Client: The target is a bacterial BLUF domain-containing protein: MHHIIYLSLAVKPFTSEQLEKLLAVARRRNTELAITGILFYGNERFLQVLEGEEEAVRAVYASIKRDPRHQNIITYANKPITQRAFTLP

The starting binder is a nanobody, numbered sequentially along its chain: QVQLQESGGGLVQPGGSLRLSCAASGTSSGELLMGWYRQAPGKERELVASILFFGYTQYAESVEGRFTISRDNVKNTLYLQMNSLKPEDTAMYYCRDDMTDSWGQGTQVTVSS

Backbone model:
């Protein structure tokens, strides 16, 4: 079991519609990969927690870091954990 | 915009303890990611400790085991308990809300014999 926590700055403000689409895609992906966590957006910043198997979490984070819609990504944690803190994808 | 007010700094002898407080007011982001930073004369401001809304904490290696970050959600107050203080801990200490990039004015901590 592994987690990644990061903060990033959106390149442009997301609209409510863009956020809903982002969340729908993320929840589908996370469900398929058994990833749980949470995503916040405010003040043009994303704060996200990803929990799951190391390979899956790392692969998703690599894709997140390549996404051109945000920048200035700061990793607060990237390490093994003993149990999940969140139950929802 | 959240407003942050630090307090609790002062002069203390090596080995002593202080508890810093940071009161939050105004428009809030829910205090999702808060931290204490410090800046010594001639140095860049550095992260000392962070706390996330679900209780995850992270510390700079230089303070781990000696400092404890916590918060009181009822009072909207962030704390930094500093034990076993060293002269190297002398700095201006700042509270920050990382989600809003909001800073307090700072409180001076001086560790001197």
């Amino acid at each position: 079991m592994h987690h990644i926590i990061y903060l990033s700055l959106a390149v442009k403000p997301f609209t409510s519609e863009q956020l809903e689409k982002l969340l729908a895609v993320a929840r589908r992906r996370n469900t398929e990969l058994a990833i749980t966590g949470i995503l916040f957006y405010g003040n043009e910043r994303f704060l996200q927690v990803l929990e799951g198997e190391e390979e899956a979490v790392r692969a998703v984070y690599a894709s997140i870091k390549r996404d051109p819609r945000h920048q200035n990504i700061i990793t607060y944690a990237n390490k093994p954990i003993t149990q999940r803190a969140f139950t929802l994808p | 915009q959240v407003q942050l007010q630090e307090s609790g700094g002062g002069l203390v002898q090596p080995g002593g303890s202080l508890r810093l407080s940071c009161a939050a007011s105004g428009t809030s982001s829910g205090e999702l990611l808060m931290g204490w930073y410090r800046q010594a004369p001639g140095k860049e401001r550095e992260l000392v400790a962070s706390i996330l809304f679900f209780g995850y904490t992270q510390y700079a290696e230089s303070v781990e085991g000696r400092f404890t970050i916590s918060r009181d959600n009822v009072k909207n107050t962030l704390y930094l308990q500093m034990n076993s203080l060293k002269p190297e801990d002398t700095a201006m200490y700042y509270c920050r809300d990382d989600m809003t990039d909001s800073w307090g004015q700072g409180t001076q901590v001086t560790v001197s014999s």

What is the site like?

Consultant: It is mostly a face of β-strands. Hydrophobic target residues such as I5, L7, I38, F40, L47 and V49 are joined by Y76, the polar H3, R45 and K79, and loop residues N43, A85 and F86. All three binder CDRs make contact. Every structure and outcome here is computed, and none is measured.

Client: Does Y56D outperform the starting design at binding?

Consultant: No, it is predicted to underperform. The binder's Y56, in CDR2, lies against target H3, I5, A77 and K79. With aspartate, the model finds no reliable placement for the binder. A short, charged side chain is probably a poor cover for I5 and A77.

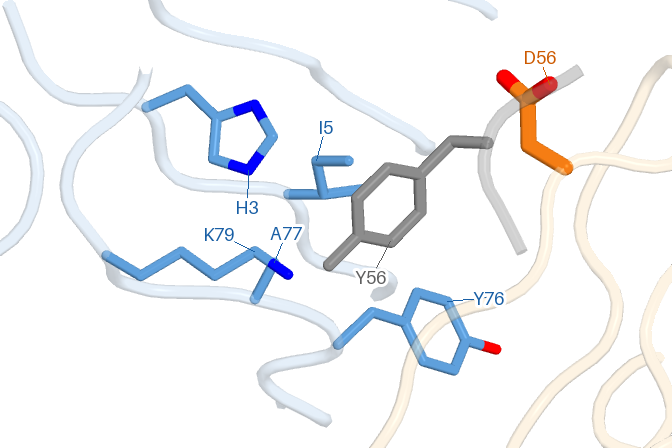
Y56D near target H3, I5, Y76, A77 and K79, with the old side chain gray, the new one orange and target residues blue. These views use one predicted model apiece and draw its polar contacts as dashes; a bond that most other predictions lack is treated as absent in the text.

Client: Y56N with T100Y: good idea or bad idea?

Consultant: Neither, really. Predicted binding holds steady. N56 only grazes target I5, but binder Q58 gains a hydrogen bond to target K79, which may compensate. Position 100, in CDR3, just brushes target N43 either way. The two effects cannot be separated, and the starting sequence remains the working design.

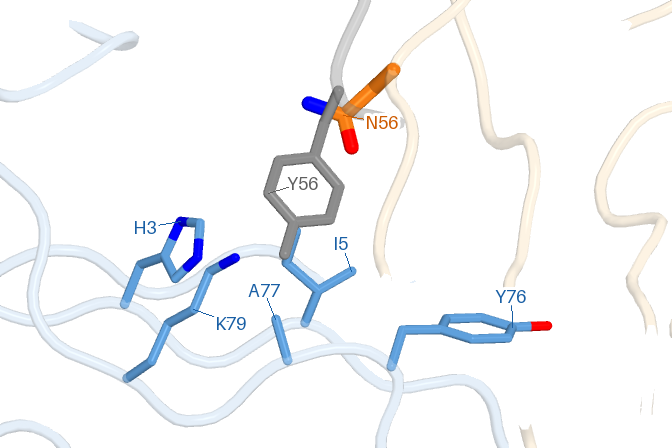
Y56N beside target H3, I5, Y76, A77 and K79.

Client: Is L52K an upgrade?

Consultant: No, it is a large predicted downgrade. L52, in CDR2, rests on target I5, and the lysine variant has no dependable pose. Burying a charge against that hydrocarbon side chain is likely to be costly.

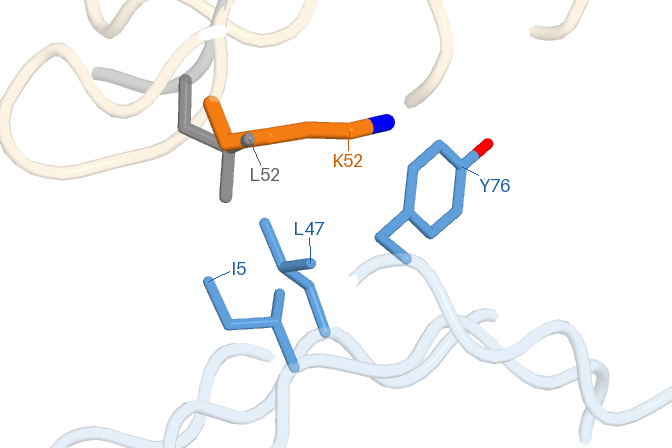
L52K with target I5, L47 and Y76, the variant overlaid on the earlier design's pose.

Client: With L33H, would the complex be more or less stable?

Consultant: Much less stable, by prediction. This CDR1 leucine fits against target L47 and Y76, and with histidine the binder's placement becomes uncertain. A flat, polar ring presumably suits that nonpolar spot poorly.

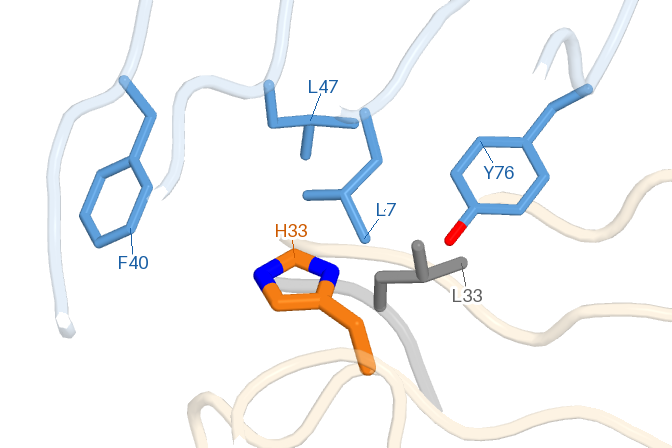
L33H among target L7, F40, L47 and Y76.

Client: Would F54Y disrupt binding?

Consultant: No, it greatly enhances predicted binding. Both rings sit against target V49, A85 and F86, so tyrosine preserves this CDR2 packing while adding a hydroxyl. Nearby, binder Y56 gains a hydrogen bond to target H3. That may help, though the contacts do not fully explain so large a gain. F54Y enters the working design.

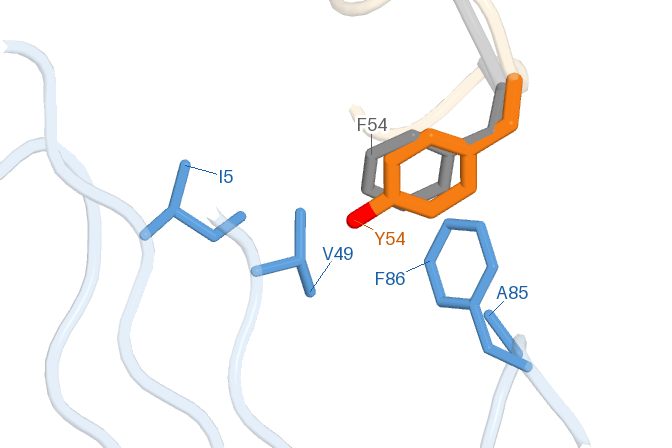
F54Y with target I5, V49, A85 and F86.

Client: Does D98S outperform the working design?

Consultant: No, they are predicted to perform alike. D98, in CDR3, hydrogen-bonds to target Y76, whereas serine only skims target L7 and R45. The bond apparently adds little overall, perhaps because aspartate must shed water to form it. D98 stays.

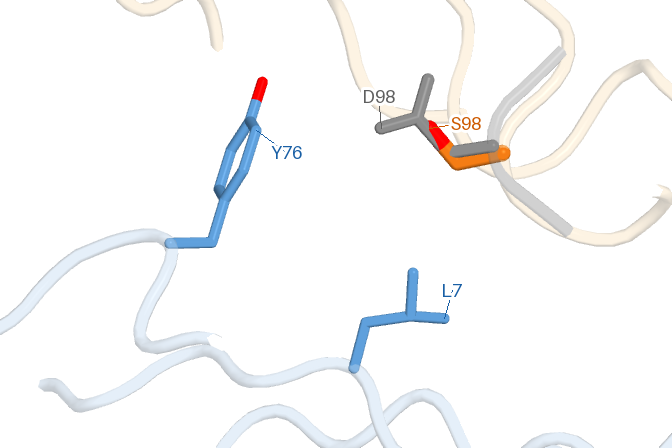
D98S near target L7 and Y76.

Client: Is Y54L a good idea?

Consultant: A bad one; predicted binding drops sharply. Tyrosine covers target V49, A85 and F86, but leucine holds no consistent contact. Binder F53 also loses target F86, and binder Q58 loses a hydrogen bond to the backbone of target Y76. Hydrophobicity alone seems insufficient without the ring's breadth and reach.

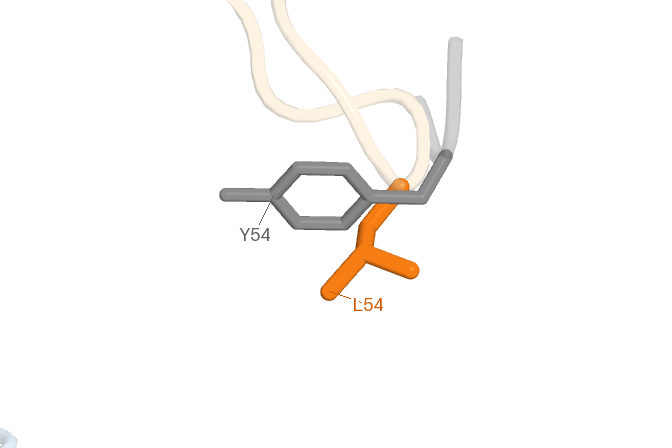
Y54L, with the old binder overlaid on the new pose and no target residue close enough to draw.

Client: Would F53L be an upgrade?

Consultant: No, the model makes it a major downgrade. F53, in CDR2, nestles among target I38, F40 and F86. Leucine meets target L47 instead, and the binder shifts, pulling its L32, L33 and L52 off target F40, Y76 and I5, respectively. The phenyl ring probably anchors the binder's orientation in this aromatic cluster.

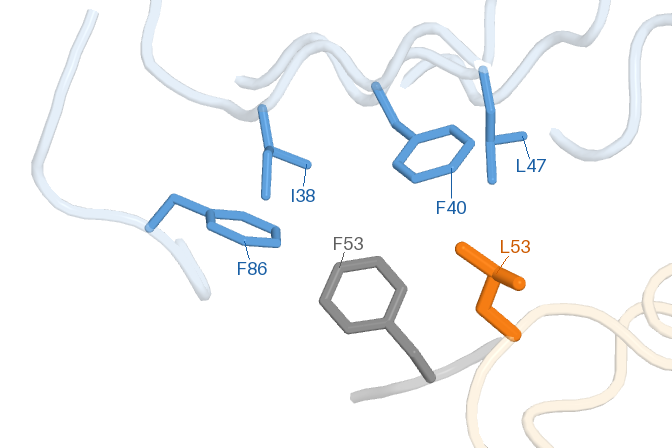
F53L with target I38, F40, L47 and F86.

Client: Does M99N make the complex more or less stable?

Consultant: Far less stable, according to the prediction. M99, in CDR3, lies along target G42, R45 and L47. Asparagine hydrogen-bonds to target N43, with backbone hydrogen bonds to N43 and R45 too, but the pose moves and binder L32, L33 and F53 each lose a contact. The polar bonds seem a poor trade for methionine's long, flexible, nonpolar surface.

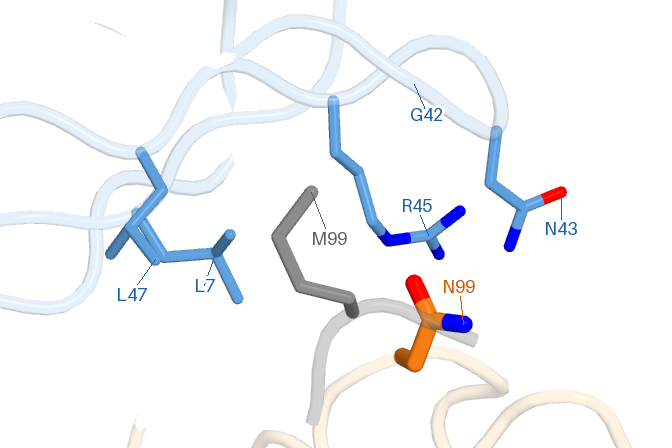
M99N among target L7, G42, N43, R45 and L47.

Client: Would L32M disrupt binding?

Consultant: Yes, predicted binding is badly disrupted. L32, in CDR1, presses against target F40, while methionine finds no lasting partner. The binder repositions, its F53 leaving target I38 and F86 and its Y54 leaving V49. Both residues are hydrophobic, so leucine's branched shape may be what matters.

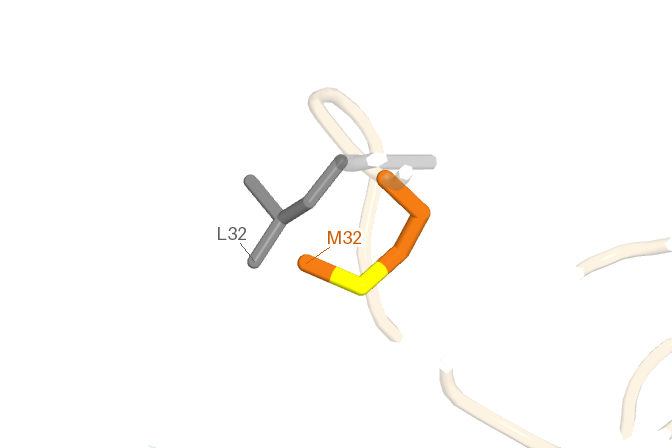
L32M, with the old binder superimposed on the new pose and no target residue near enough to show.

Client: Does D98V bind better than the working design?

Consultant: No, they are expected to perform alike. Valine gives up the hydrogen bond to target Y76 and only brushes L7 and R45. Elsewhere, gains and losses may cancel: binder S50 and L52 pick up target Y76, while binder L33 loses target L47 and Y56 loses its bond to H3. D98 stays again.

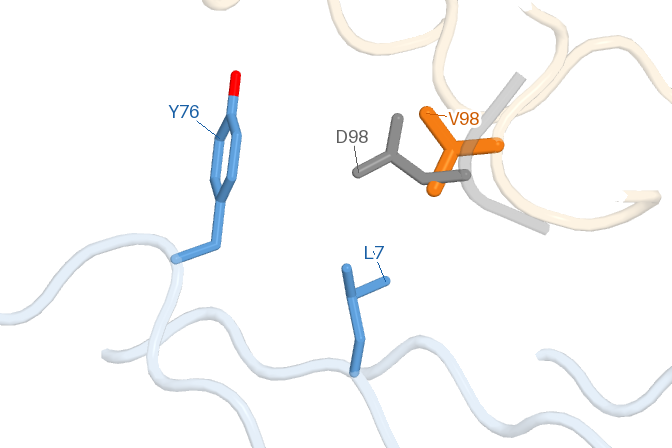
D98V beside target L7 and Y76.

Client: Q58E: good idea or bad?

Consultant: Good idea; predicted affinity rises. Glutamine at this CDR2 position hydrogen-bonds to the backbone of target Y76. Glutamate instead lies against target A77 and forms a salt bridge with K79. It has about the same length, so the added charge pairing plausibly explains the gain. Q58E joins F54Y in the working design.

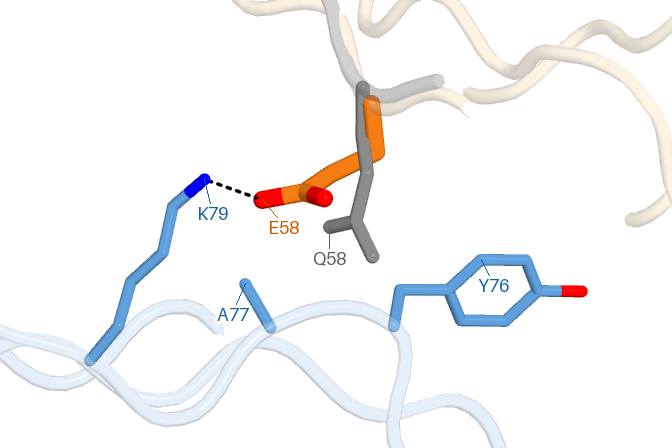
Q58E with target Y76, A77 and K79.

Client: Is L52I with Y54L an upgrade?

Consultant: No, it is a steep predicted downgrade. Binder L52 normally meets target I5, and Y54 meets V49, A85 and F86, but this variant cannot be placed with confidence. Y54L alone does badly in an earlier step, so it could account for the loss. Isoleucine's own effect is unknown.

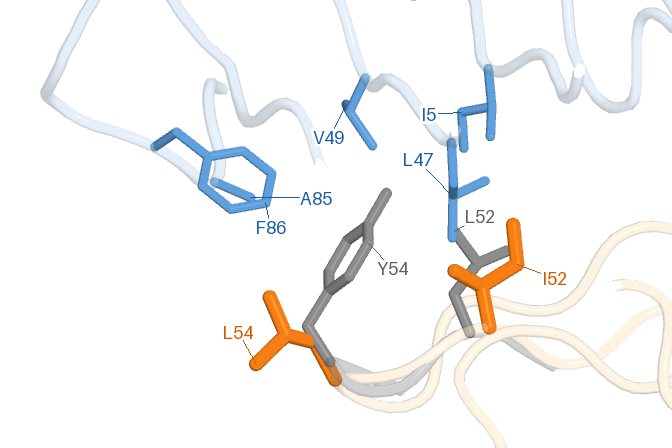
Y54L and L52I with target I5, L47, V49, A85 and F86.

Client: Would Y56R leave the complex more or less stable?

Consultant: Less stable, in the model. Y56 now hydrogen-bonds to target H3 and K79 and leans on H3, I5 and A77. Arginine retains only I5, and the binder slides, losing contacts through its L32, L33 and F53. A positive charge near target K79 may be unwelcome. Since aspartate also fares worse and asparagine is tolerated alongside T100Y, this position may prefer a neutral residue.

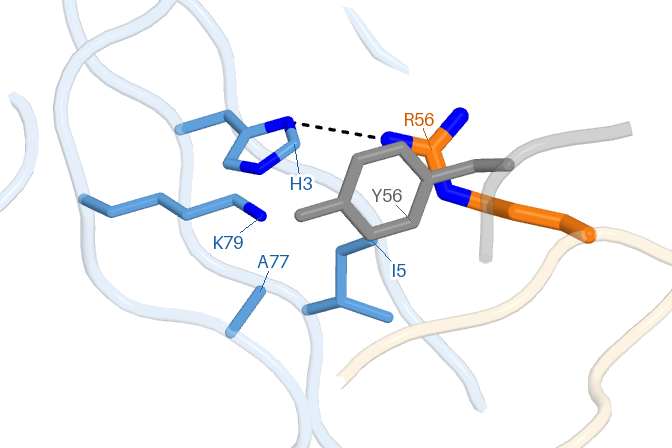
Y56R near target H3, I5, A77 and K79.

Client: Does E58V disrupt binding?

Consultant: Yes, the predicted disruption is severe. Valine touches target Y76 but forfeits the A77 contact and the K79 salt bridge. The pose shifts, taking binder L32 off target F40 and F53 off I38. Both glutamine and glutamate can reach out to a polar partner, which short, nonpolar valine cannot, and that may help hold the binder in register.

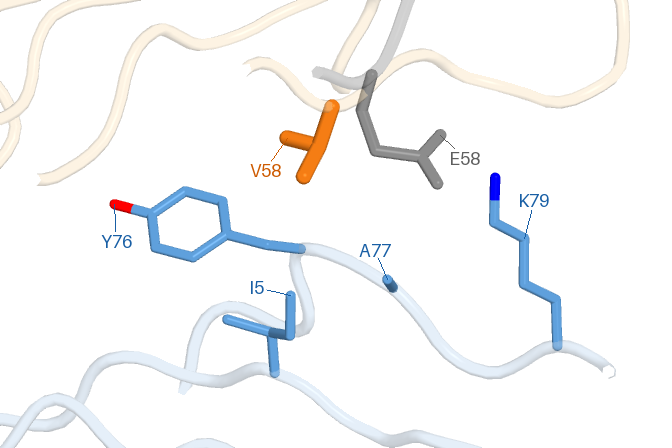
E58V with target I5, Y76, A77 and K79.

Client: Does S50I with D98A outperform the working design?

Consultant: Yes, it is predicted to outperform. S50, in CDR2, hardly reaches target Y76, whereas isoleucine packs against it. A98 gives up the hydrogen bond to Y76 and only grazes it, L7 and R45. Binder M99 also loses a backbone hydrogen bond to target N43. Better nonpolar coverage of Y76 could explain the gain, but neither mutation is tested alone. Both are carried forward.

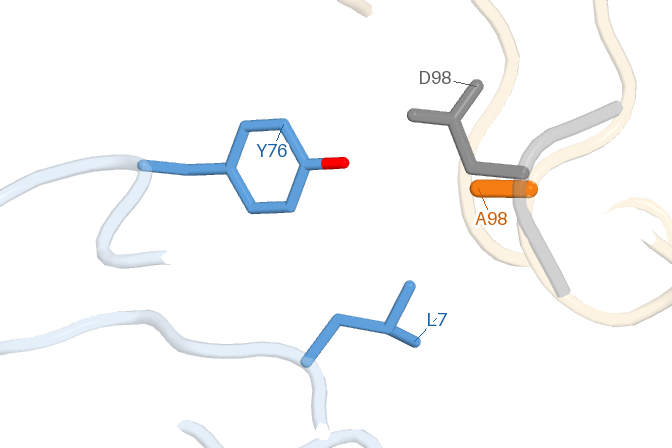
D98A near target L7 and Y76.

Client: Is I50M with Y54L a good idea or a bad one?

Consultant: Bad; computed binding falls a long way. M50 still contacts target Y76, but L54 keeps only F86, losing V49 and A85. Despite some new contacts elsewhere, binder L52 comes off target I5 and F53 off F86. This resembles the other Y54L variants, though methionine's share cannot be isolated.

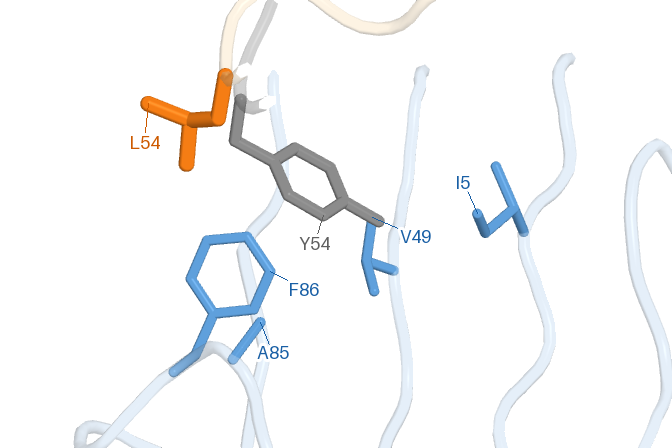
Y54L with target I5, V49, A85 and F86.

Client: Is A98Y an upgrade?

Consultant: No, it is a predicted downgrade. Where alanine makes only glancing contact, tyrosine packs against target L7 and Y76, and binder M99 regains its backbone hydrogen bond to target N43. The contacts do not explain the loss. Crowding is possible, since smaller residues are all tolerated here. A98 stays.

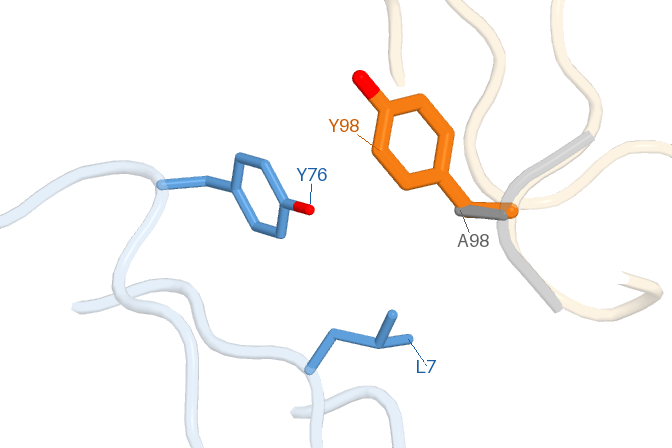
A98Y beside target L7 and Y76.

Client: Which design comes out best overall?

Consultant: The one carrying S50I, F54Y, Q58E and D98A. It has a confidently modelled interface and is predicted to bind far better than the start.

Its sequence is: QVQLQESGGGLVQPGGSLRLSCAASGTSSGELLMGWYRQAPGKERELVAIILFYGYTEYAESVEGRFTISRDNVKNTLYLQMNSLKPEDTAMYYCRDAMTDSWGQGTQVTVSS

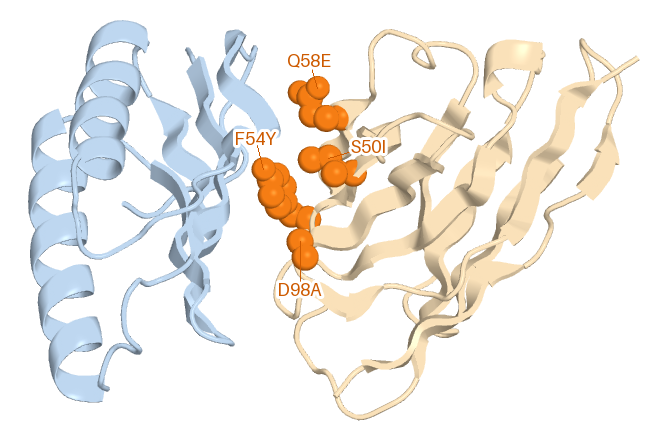
The whole final complex, with the target pale blue, the binder pale orange and side chains that differ from the start as orange spheres.

Client: So what does this target want from a binder?

Consultant: The predictions favor a closely fitted hydrophobic core led by two binder rings: phenylalanine at 53 against target I38, F40 and F86, and tyrosine at 54 against V49, A85 and F86. Around them, they favor leucines at binder positions 32, 33 and 52, covering target F40, L47, Y76 and I5, and methionine at 99 along target G42, R45 and L47.

On the polar side, they favor glutamate at 58, paired with target K79, and a neutral residue at 56, where tyrosine both packs and hydrogen-bonds with target H3. Isoleucine at 50, against target Y76, is favored together with alanine at 98, a position that accepts several small side chains.

They argue against charge at 52 or 56, polar replacements at 33 or 99, leucine in place of either core ring, valine at 58 and a bulky ring at 98. Even a mild swap such as L32M can move the whole binder in the model, and new contacts seem to be worth little when they cost the packing on target I38, F40 and F86.